Sequential replacements in a minibinder against a bacterial DUF433 domain-containing protein

The target was a DUF433 domain-containing protein from Bacteria, and the site on it poses a mixed chemical problem. Greasy patches of leucine and alanine lie among many arginines, lysines and histidines, with a few acidic residues at one side. A binder must therefore cover nonpolar surface while also answering charge, mostly positive, around it. The binder was a 93-residue minibinder built largely from helices.

Target sequence: MVSEATYPHVTINSKGRPCIDGTRHRVIDIAADHVAHGYSAAQIVEHYPDLTPAQVHAALAYYYDHQDAMDADLMASYSASEHLRGQHTLHPKLAAARQTD

Starting binder sequence: HITKREIAKVLKDLGYSLSTLKIIQNGLFDMYLNGEIDDEENIEGLKEAKKIIAKVLKKLGIDDYPDPEDMSISAVLYYINFLVEVVIKVSQQ

The two are predicted to dock like this:
Amino acid sequence: MVSEATYPHVTINSKGRPCIDGTRHRVIDIAADHVAHGYSAAQIVEHYPDLTPAQVHAALAYYYDHQDAMDADLMASYSASEHLRGQHTLHPKLAAARQTD
Amino acid sequence: HITKREIAKVLKDLGYSLSTLKIIQNGLFDMYLNGEIDDEENIEGLKEAKKIIAKVLKKLGIDDYPDPEDMSISAVLYYINFLVEVVIKVSQQ
């Protein structure tokens, strides 16, 4: 069984989601930072001070071993975010900040 | 004129890390996309998200906004998405 044997630091939580064992951080969050936002593993460790480099690399390894399913989930999140953009506005002062750079 | 750096600094001063914001964001996505509105961790995350939005707006001197307690889940998620985007953009500069 995959859940029995396979990944130090990674476990399946009660909702069936891969997460870093002993934390609330899901593998897909680490994957999104790396793949969608361009963070290196070192940059991820800087932003998640409760994680070790071993935990981050284990999450990325799990992601690439399960990439098709996890990419579908990332795409669903991206699509939901695009849909929200059509339904909501930010306060004008916040919207102006988004426009800079 | 409010900048991304100012927003990111407000979040840091309030003690909200990228990791915390992402956990909240993910719970809001679960509620919005998958209908997981009865999950207690997601409900607590929604309450915290509303507090974050209120604190950020107050710290920025924005006083003409809708009460975050009256915001829909999708509106709260949109604001949290914006805050996460800002933190990421600032960290990449």

All structures and outcomes reported here, including every effect on binding, were computed; none was measured.

In the starting model, binder Tyr78, Tyr79 and Phe82, on the last helix, covered target Leu84, Leu90 and Leu94. Binder Asp30, Glu36 and Asp39 faced target Lys15 and Arg17, while binder Lys22 paired with target Asp33. This design served as the first template. Each round made one or more replacements in the current template.

1. Round 1 combined Ile2→Asp/Tyr78→Glu/Phe82→Val. In comparison to the template, the binder carrying them showed a predicted loss of affinity for the target, and the template was retained. Ile2, in the N-terminal loop, had rested against target Lys93; Asp2 made no lasting contact. Glu78 gained a salt bridge with target Arg98 but no longer touched Thr89. Val82 kept target Leu94 and Arg98 but lost Leu90. The smaller valine probably covered less of the nonpolar surface, although the three changes cannot be separated.

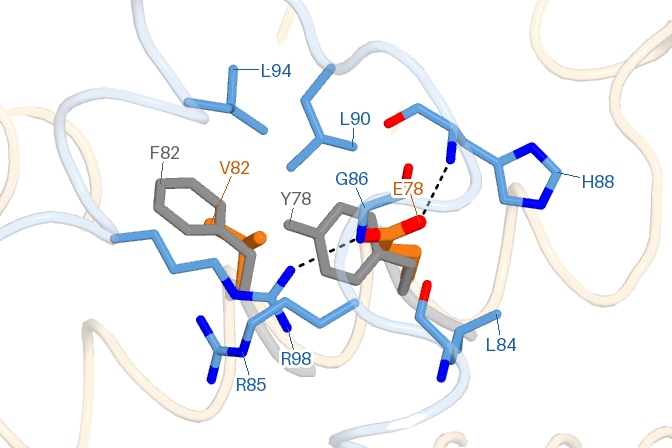
Binder Tyr78→Glu and Phe82→Val, with the old side chains in gray, the new ones in orange and target residues, including Leu84, Leu90, Leu94 and Arg98, in blue. Throughout, dashed lines are the polar contacts of just the one model drawn; the discussion ignores those that don't recur across predictions.

2. Round 2 examined Ile2→Glu/Asp30→Gln. Predicted call: reduced binding, so the template stayed as it was. Glu2 lost the contact with target Lys93 that Ile2 had made. On the second helix, Asp30 had formed a salt bridge with target Arg17; Gln30 still touched that arginine, but without a charge to offer. Losing this charge pairing is a likely contributor, though the change at position 2 came with it.

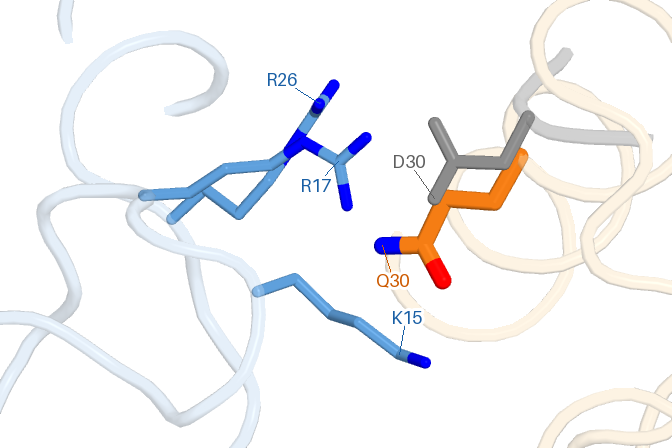
Binder Asp30→Gln, shown with target Lys15, Arg17 and Arg26.

3. Round 3 brought together Ile2→Met/Asn81→Ser/Gln93→Ala. In this variant the modelled bond with the target was about as strong as in the template, which was not replaced. Met2 kept the contact with target Lys93, added one with Ala97 and made a backbone hydrogen bond to Thr100. On the last helix, Ser81 lost the hydrogen bond Asn81 had made to target Ser81, and Ala93 gave up only a marginal contact with target Asp101. A nonpolar side chain at position 2 seemed to suit this edge, where gains and losses may have offset each other.

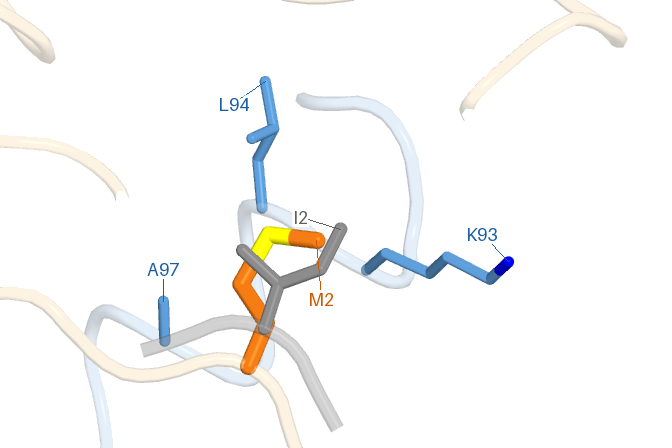
Binder Ile2→Met, shown with target Lys93, Leu94 and Ala97.

4. Round 4 tested Leu60→Ile/Tyr78→Leu. Against the target, this form was predicted to perform about on a par with the template, and it was not carried forward. Leu78 touched the same five target residues as Tyr78 (Leu84, Arg85, His88, Thr89 and Leu90) but lost the hydrogen bond to target Arg98. Ile60, on the third helix, settled against target Leu94, while neighboring binder Leu57 let go of it. Leucine is nonpolar, which plausibly explains why it could stand in for the tyrosine ring here.

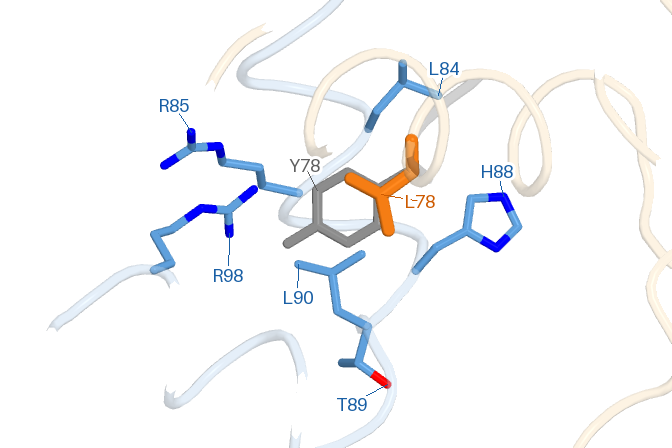
Binder Tyr78→Leu, shown with target Leu84, Arg85, His88, Thr89, Leu90 and Arg98.

5. The Ile62→Val/Tyr79→Phe variant of round 5 was built from the same template. Toward the target, it was the weaker binder by prediction, and the template held. Ile62, in a loop, had lain against target His91, Lys93 and Leu94; the shorter Val62 reached only His91. Phe79 kept target Leu94 but lost Leu90, along with the hydrogen bond that the tyrosine side chain had made to the backbone of His91. Phenylalanine has no hydroxyl with which to make that bond, a probable part of the cost, but the two changes were not tested apart.

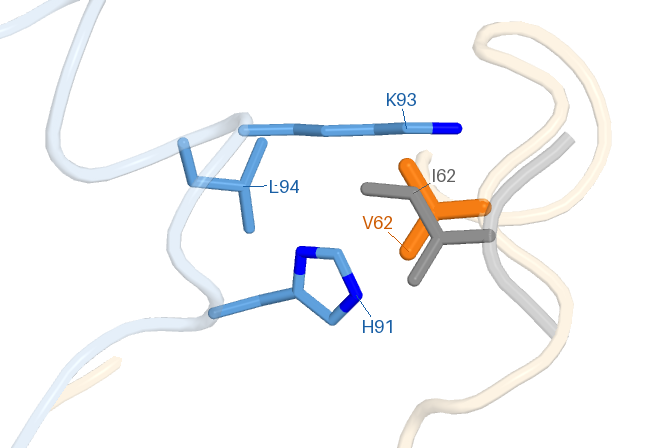
Binder Ile62→Val, shown with target His91, Lys93 and Leu94.

6. Round 6, Leu33→Ile/Tyr78→Phe: a better binder, as computed, and this pair became the new template. Ile33, on the second helix, touched target Ala80 just as Leu33 had. Phe78 kept all five packing contacts of Tyr78 and dropped only the hydrogen bond to target Arg98. The ring apparently mattered more than its hydroxyl in this largely nonpolar setting, although the contacts alone do not show why the result was a gain, or which change brought it.

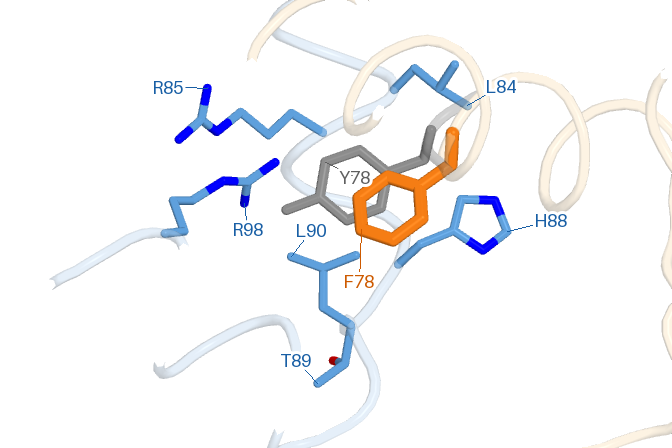
Binder Tyr78→Phe, shown with target Leu84, Arg85, His88, Thr89, Leu90 and Arg98.

7. Round 7 joined Arg5→Gln/Phe82→His. In comparison to the new template, the binder carrying them showed a predicted loss of affinity for the target and was set aside. On the first helix, Arg5 had formed a salt bridge with target Asp101; the neutral Gln5 touched target Gln99 instead. On the last helix, His82 kept target Leu90 but lost Leu94 and Arg98. Histidine is more polar than phenylalanine and so probably a poorer cover for the leucines, but the lost salt bridge may have counted as well.

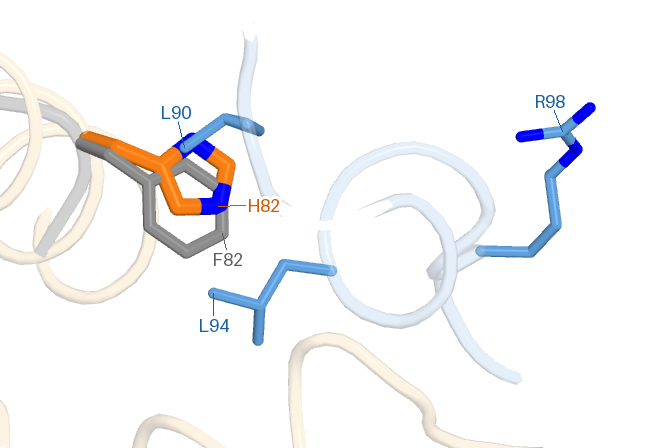
Binder Phe82→His, shown with target Leu90, Leu94 and Arg98.

8. Round 8 looked at Leu18→Arg/Glu41→Tyr/Ser74→Arg. Predicted call: reduced binding, with no change of template. Arg18, on the second helix, gained a salt bridge with target Asp33, a hydrogen bond to His37 and packing on Tyr39, yet binder Lys22 lost its own salt bridge with that same aspartate. Tyr41 still touched target Arg24 but without the salt bridge of Glu41. Arg74 gave up the hydrogen bond to target His88 and lay against Leu84. The new charge at position 18 may have replaced an existing pairing rather than added one.

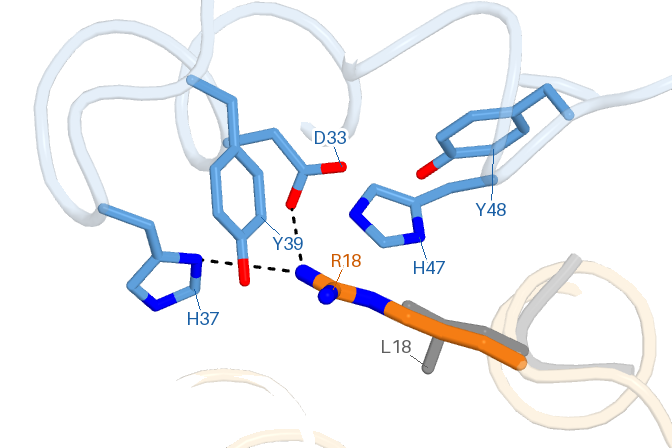
Binder Leu18→Arg, shown with target Asp33, His37, Tyr39, His47 and Tyr48.

9. Round 9 tried Leu57→Arg/Ser72→Pro. In this variant the modelled bond with the target was weaker than in the template, which was kept. Both original residues had sat at the margin, Leu57 near target Leu94 and Ser72 near His88, and neither replacement made a lasting contact. Elsewhere, binder Tyr79 lost its packing on target Leu90 and its hydrogen bond to the backbone of His91. A charged arginine is an unlikely partner for Leu94, but the contacts do not show which change disturbed Tyr79.

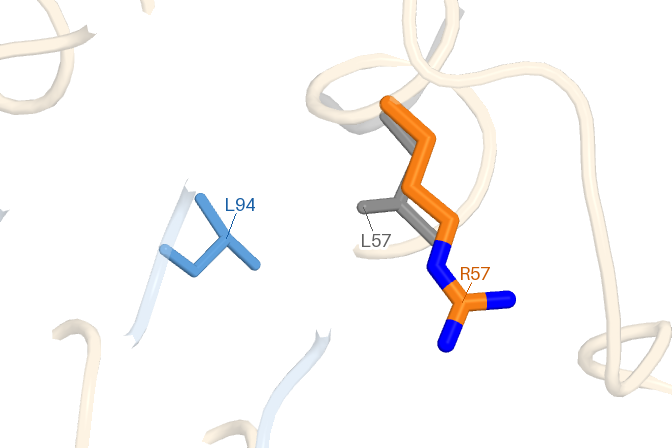
Binder Leu57→Arg, shown with target Leu94.

10. Round 10 introduced Lys4→Leu/Ile33→Asn/Ile88→Tyr. Against the target, this form was predicted to perform better than the template, and all three replacements were carried forward. Lys4, on the first helix, had packed on target Arg98 and bonded to the backbone of Ala97, Arg98 and Thr100. Leu4 packed on Ala97 and Asp101 instead, with a backbone hydrogen bond to Asp101. Asn33 lost the contact with target Ala80. Tyr88, on the last helix, kept target His37 and added Tyr39 and Asp33, the latter through a hydrogen bond as well. Removing a positive charge from beside Arg98 may have helped, but the gain belongs to the trio.

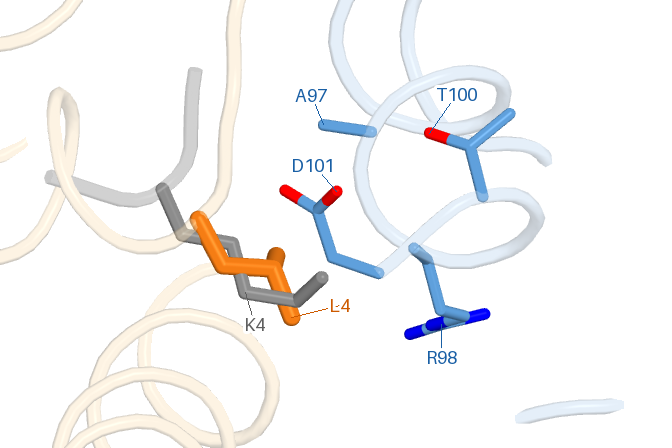
Binder Lys4→Leu, shown with target Ala97, Arg98, Thr100 and Asp101.

11. The Ser17→Thr/Ser19→Gly/Lys22→Ser variant of round 11 was built from this updated template. Toward the target, it was predicted to be neither clearly stronger nor weaker, and it was not adopted. The binder shifted on the target. Thr17 bonded to target Asp33 and packed on His37. Gly19 lost the hydrogen bonds to His25, Asp50 and His47 but formed a backbone one to Asp33. Ser22 replaced a salt bridge with Asp29 by a plain hydrogen bond. Binder Leu18 moved from target His47 and Tyr48 to Ala32 and Ala36. The new contacts probably made up for those lost.

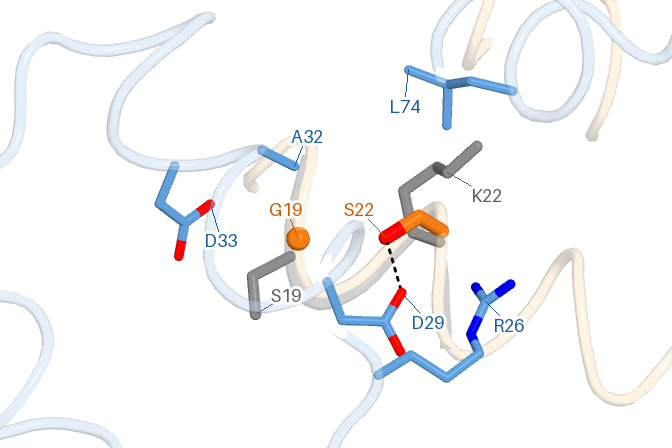
Binder Ser19→Gly and Lys22→Ser, with the old binder laid onto the new pose, shown with target residues including Arg26, Asp29, Ala32 and Asp33.

12. Round 12, Asn42→Pro/Phe78→Gln/Phe82→Tyr: a worse binder, as computed, and the template remained. Gln78 kept target His88 and Leu90 but lost Leu84, Arg85 and Thr89. Tyr82 held every contact of Phe82 and added a side-chain hydrogen bond to the backbone of target Leu94. Pro42, on the third helix, gave up a slight contact with target Lys15. Polar glutamine is a poor match for a surface rich in leucine, which makes position 78 a likely, though unproven, source of the loss.

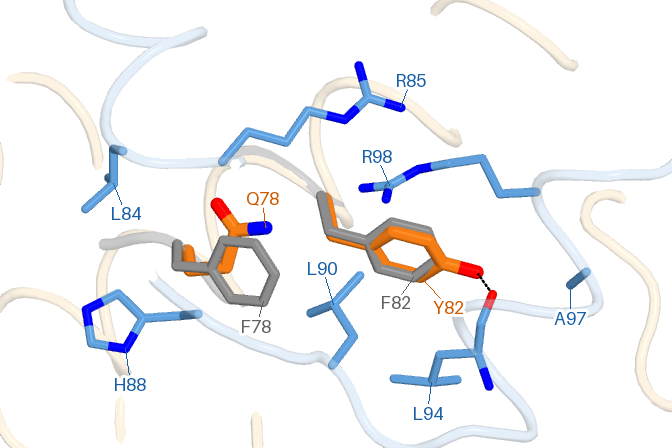
Binder Phe78→Gln and Phe82→Tyr, shown with target residues including Leu84, Arg85, Leu90, Leu94 and Arg98.

13. Round 13 combined Glu36→Pro/Asn42→Phe/Phe78→Tyr. In comparison to the template, the binder carrying them showed a predicted loss of affinity for the target, and it went no further. Glu36, in a loop, had formed a salt bridge with target Lys15; Pro36 made no lasting contact, and neither did Phe42. Binder Glu41 picked up a salt bridge with Lys15. Tyr78 kept the packing of Phe78 and regained the hydrogen bond to target Arg98. Proline's lack of charge beside Lys15 offers one plausible reason, but the three changes remain entangled.

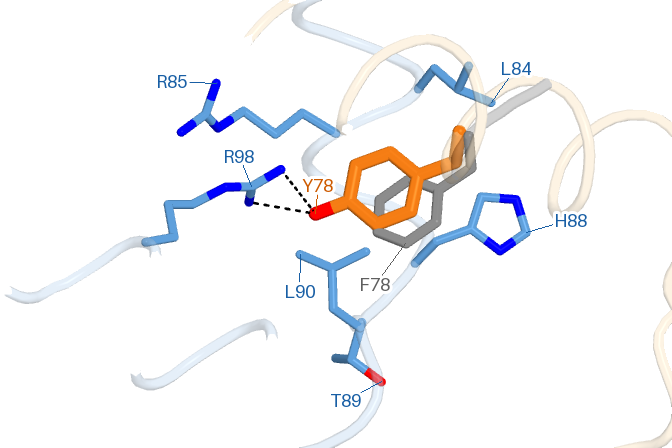
Binder Phe78→Tyr, shown with target Leu84, Arg85, His88, Thr89, Leu90 and Arg98.

14. Round 14 examined Ser19→Gly/Gly27→Asn/Asn81→Asp. Predicted call: enhanced binding, and the trio entered the template. Gly19, on the second helix, lost the hydrogen bonds to target His25 and Asp50 and the packing on Tyr48, but kept the backbone pairing with His47. Position 27 touched nothing before or after. Asp81, on the last helix, gained a hydrogen bond to target Ser81 and a salt bridge with Arg85, and binder Lys22 now formed one with Asp33. The opposite charges of Asp81 and Arg85 are a reasonable explanation, but not an isolated one.

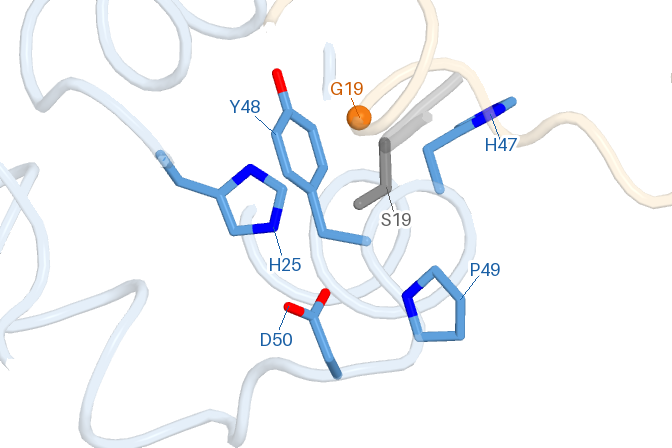
Binder Ser19→Gly, shown with target His25, His47, Tyr48, Pro49 and Asp50.

15. Round 15 paired Tyr65→Gly/Tyr88→Ile. In this variant the modelled bond with the target was about as strong as in the template, which was left unchanged. Position 65, in a loop, only grazed target His91 with either residue. Ile88 kept target His37 and made a backbone hydrogen bond to Tyr39, but lost the tyrosine's hydrogen bond to Asp33 and its packing on Tyr39. The nonpolar contact with His37, common to both residues, may have sufficed at this position.

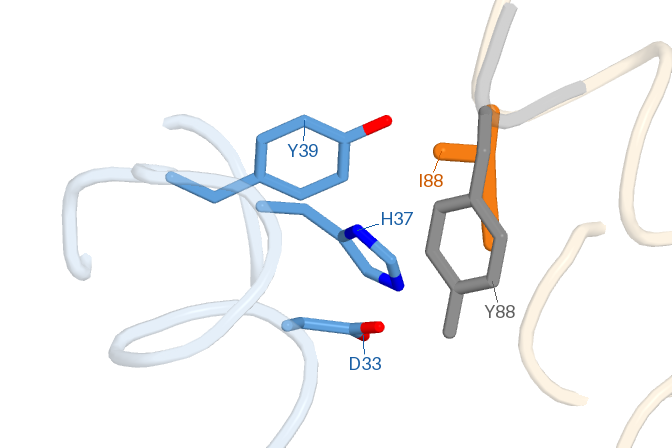
Binder Tyr88→Ile, shown with target Asp33, His37 and Tyr39.

16. Round 16 tested Ser17→Thr/Asn26→Ser. Against the target, this form was predicted to perform far worse than the template, which was retained. The binder shifted again. Thr17 left target Pro49 for a hydrogen bond to Asp33 and packing on His37, and Leu18 moved from Tyr39 and His47 to Ala32 and Ala36. Ser26 bonded to target Arg17 and Arg26, whereas Asn26 had bonded to Asp29 and packed on Arg26. The contacts gained do not account for so large a drop; the shift itself may be the better clue.

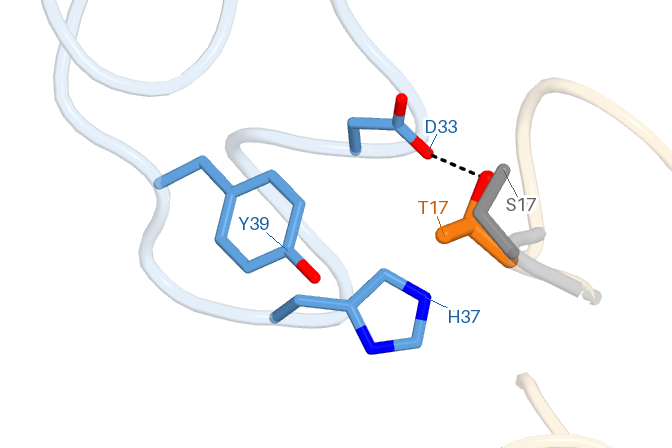
Binder Ser17→Thr, with the old binder laid onto the new pose, shown with target Asp33, His37 and Tyr39.

17. The Lys22→Ser/Glu44→Lys variant of round 17 was built from the same template. Toward the target, it was the weaker binder by prediction, and it was not adopted. Lys22 had formed a salt bridge with target Asp33 and packed on Asp29. Ser22 made a hydrogen bond to Asp29 and a backbone one to Arg26, and the binder shifted, with Leu18 once more against Ala32 and Ala36. Position 44 touched nothing in either form. Serine has no charge to pair with Asp33, a probable part of the loss.

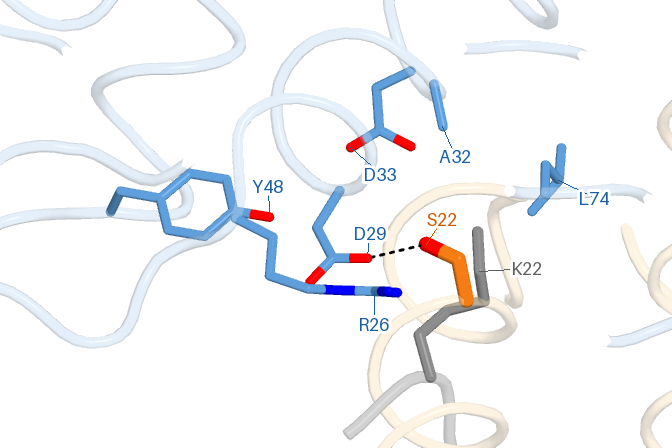
Binder Lys22→Ser, shown with target residues including Arg26, Asp29, Ala32, Asp33 and Tyr48.

The best design was therefore the template set in round 14. It differed from the starting binder by Lys4→Leu/Ser19→Gly/Gly27→Asn/Leu33→Asn/Tyr78→Phe/Asn81→Asp/Ile88→Tyr and was predicted to bind far better.

Final binder sequence: HITLREIAKVLKDLGYSLGTLKIIQNNLFDMYNNGEIDDEENIEGLKEAKKIIAKVLKKLGIDDYPDPEDMSISAVLFYIDFLVEVVYKVSQQ

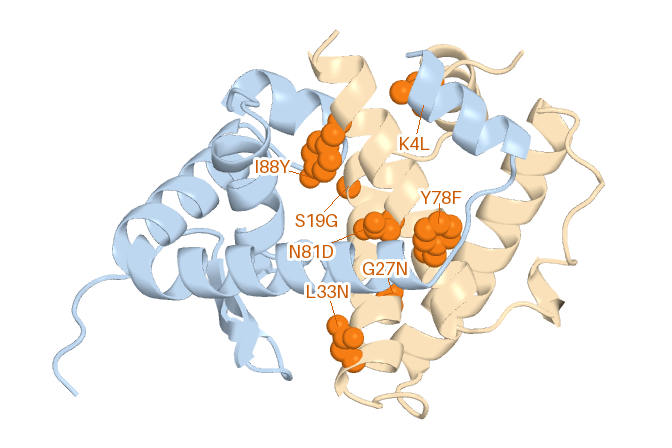
The whole final complex, with the target in pale blue, the binder in pale orange and the side chains that differ from the start as orange spheres.

What this target wants, as far as the predictions go, is a nonpolar core ringed by well-placed charge. The core is carried by the binder's last helix. Position 78 favored phenylalanine against target Leu84 and Leu90; leucine was tolerated, while glutamate and glutamine appeared only in weaker combinations. Phe82 was never improved upon: valine, histidine and tyrosine all came in losing sets, though always with other changes. Tyr79 and Ile62 are best kept, with the caution that they were altered only together. Position 2 accepted isoleucine or methionine near target Lys93, whereas both acids tried there accompanied losses.

Around this core, the predictions favor acids facing the target's basic residues: Asp30 toward Lys15, Arg17 and Arg26, Glu36 toward Lys15, and Asp81 toward Arg85. Lys22 suits the acidic side, at Asp29 and Asp33; serine there was neutral in one combination and worse in another. Leu4 and Gly19 arrived in improved sets, so their separate worth is unknown, and position 88 took tyrosine or isoleucine about equally well.

The predictions advise against polar side chains over the leucines and against removing charges that already have partners. They also urge care with threonine at position 17: both sets containing it shifted the binder, one with little effect and one with a large predicted loss.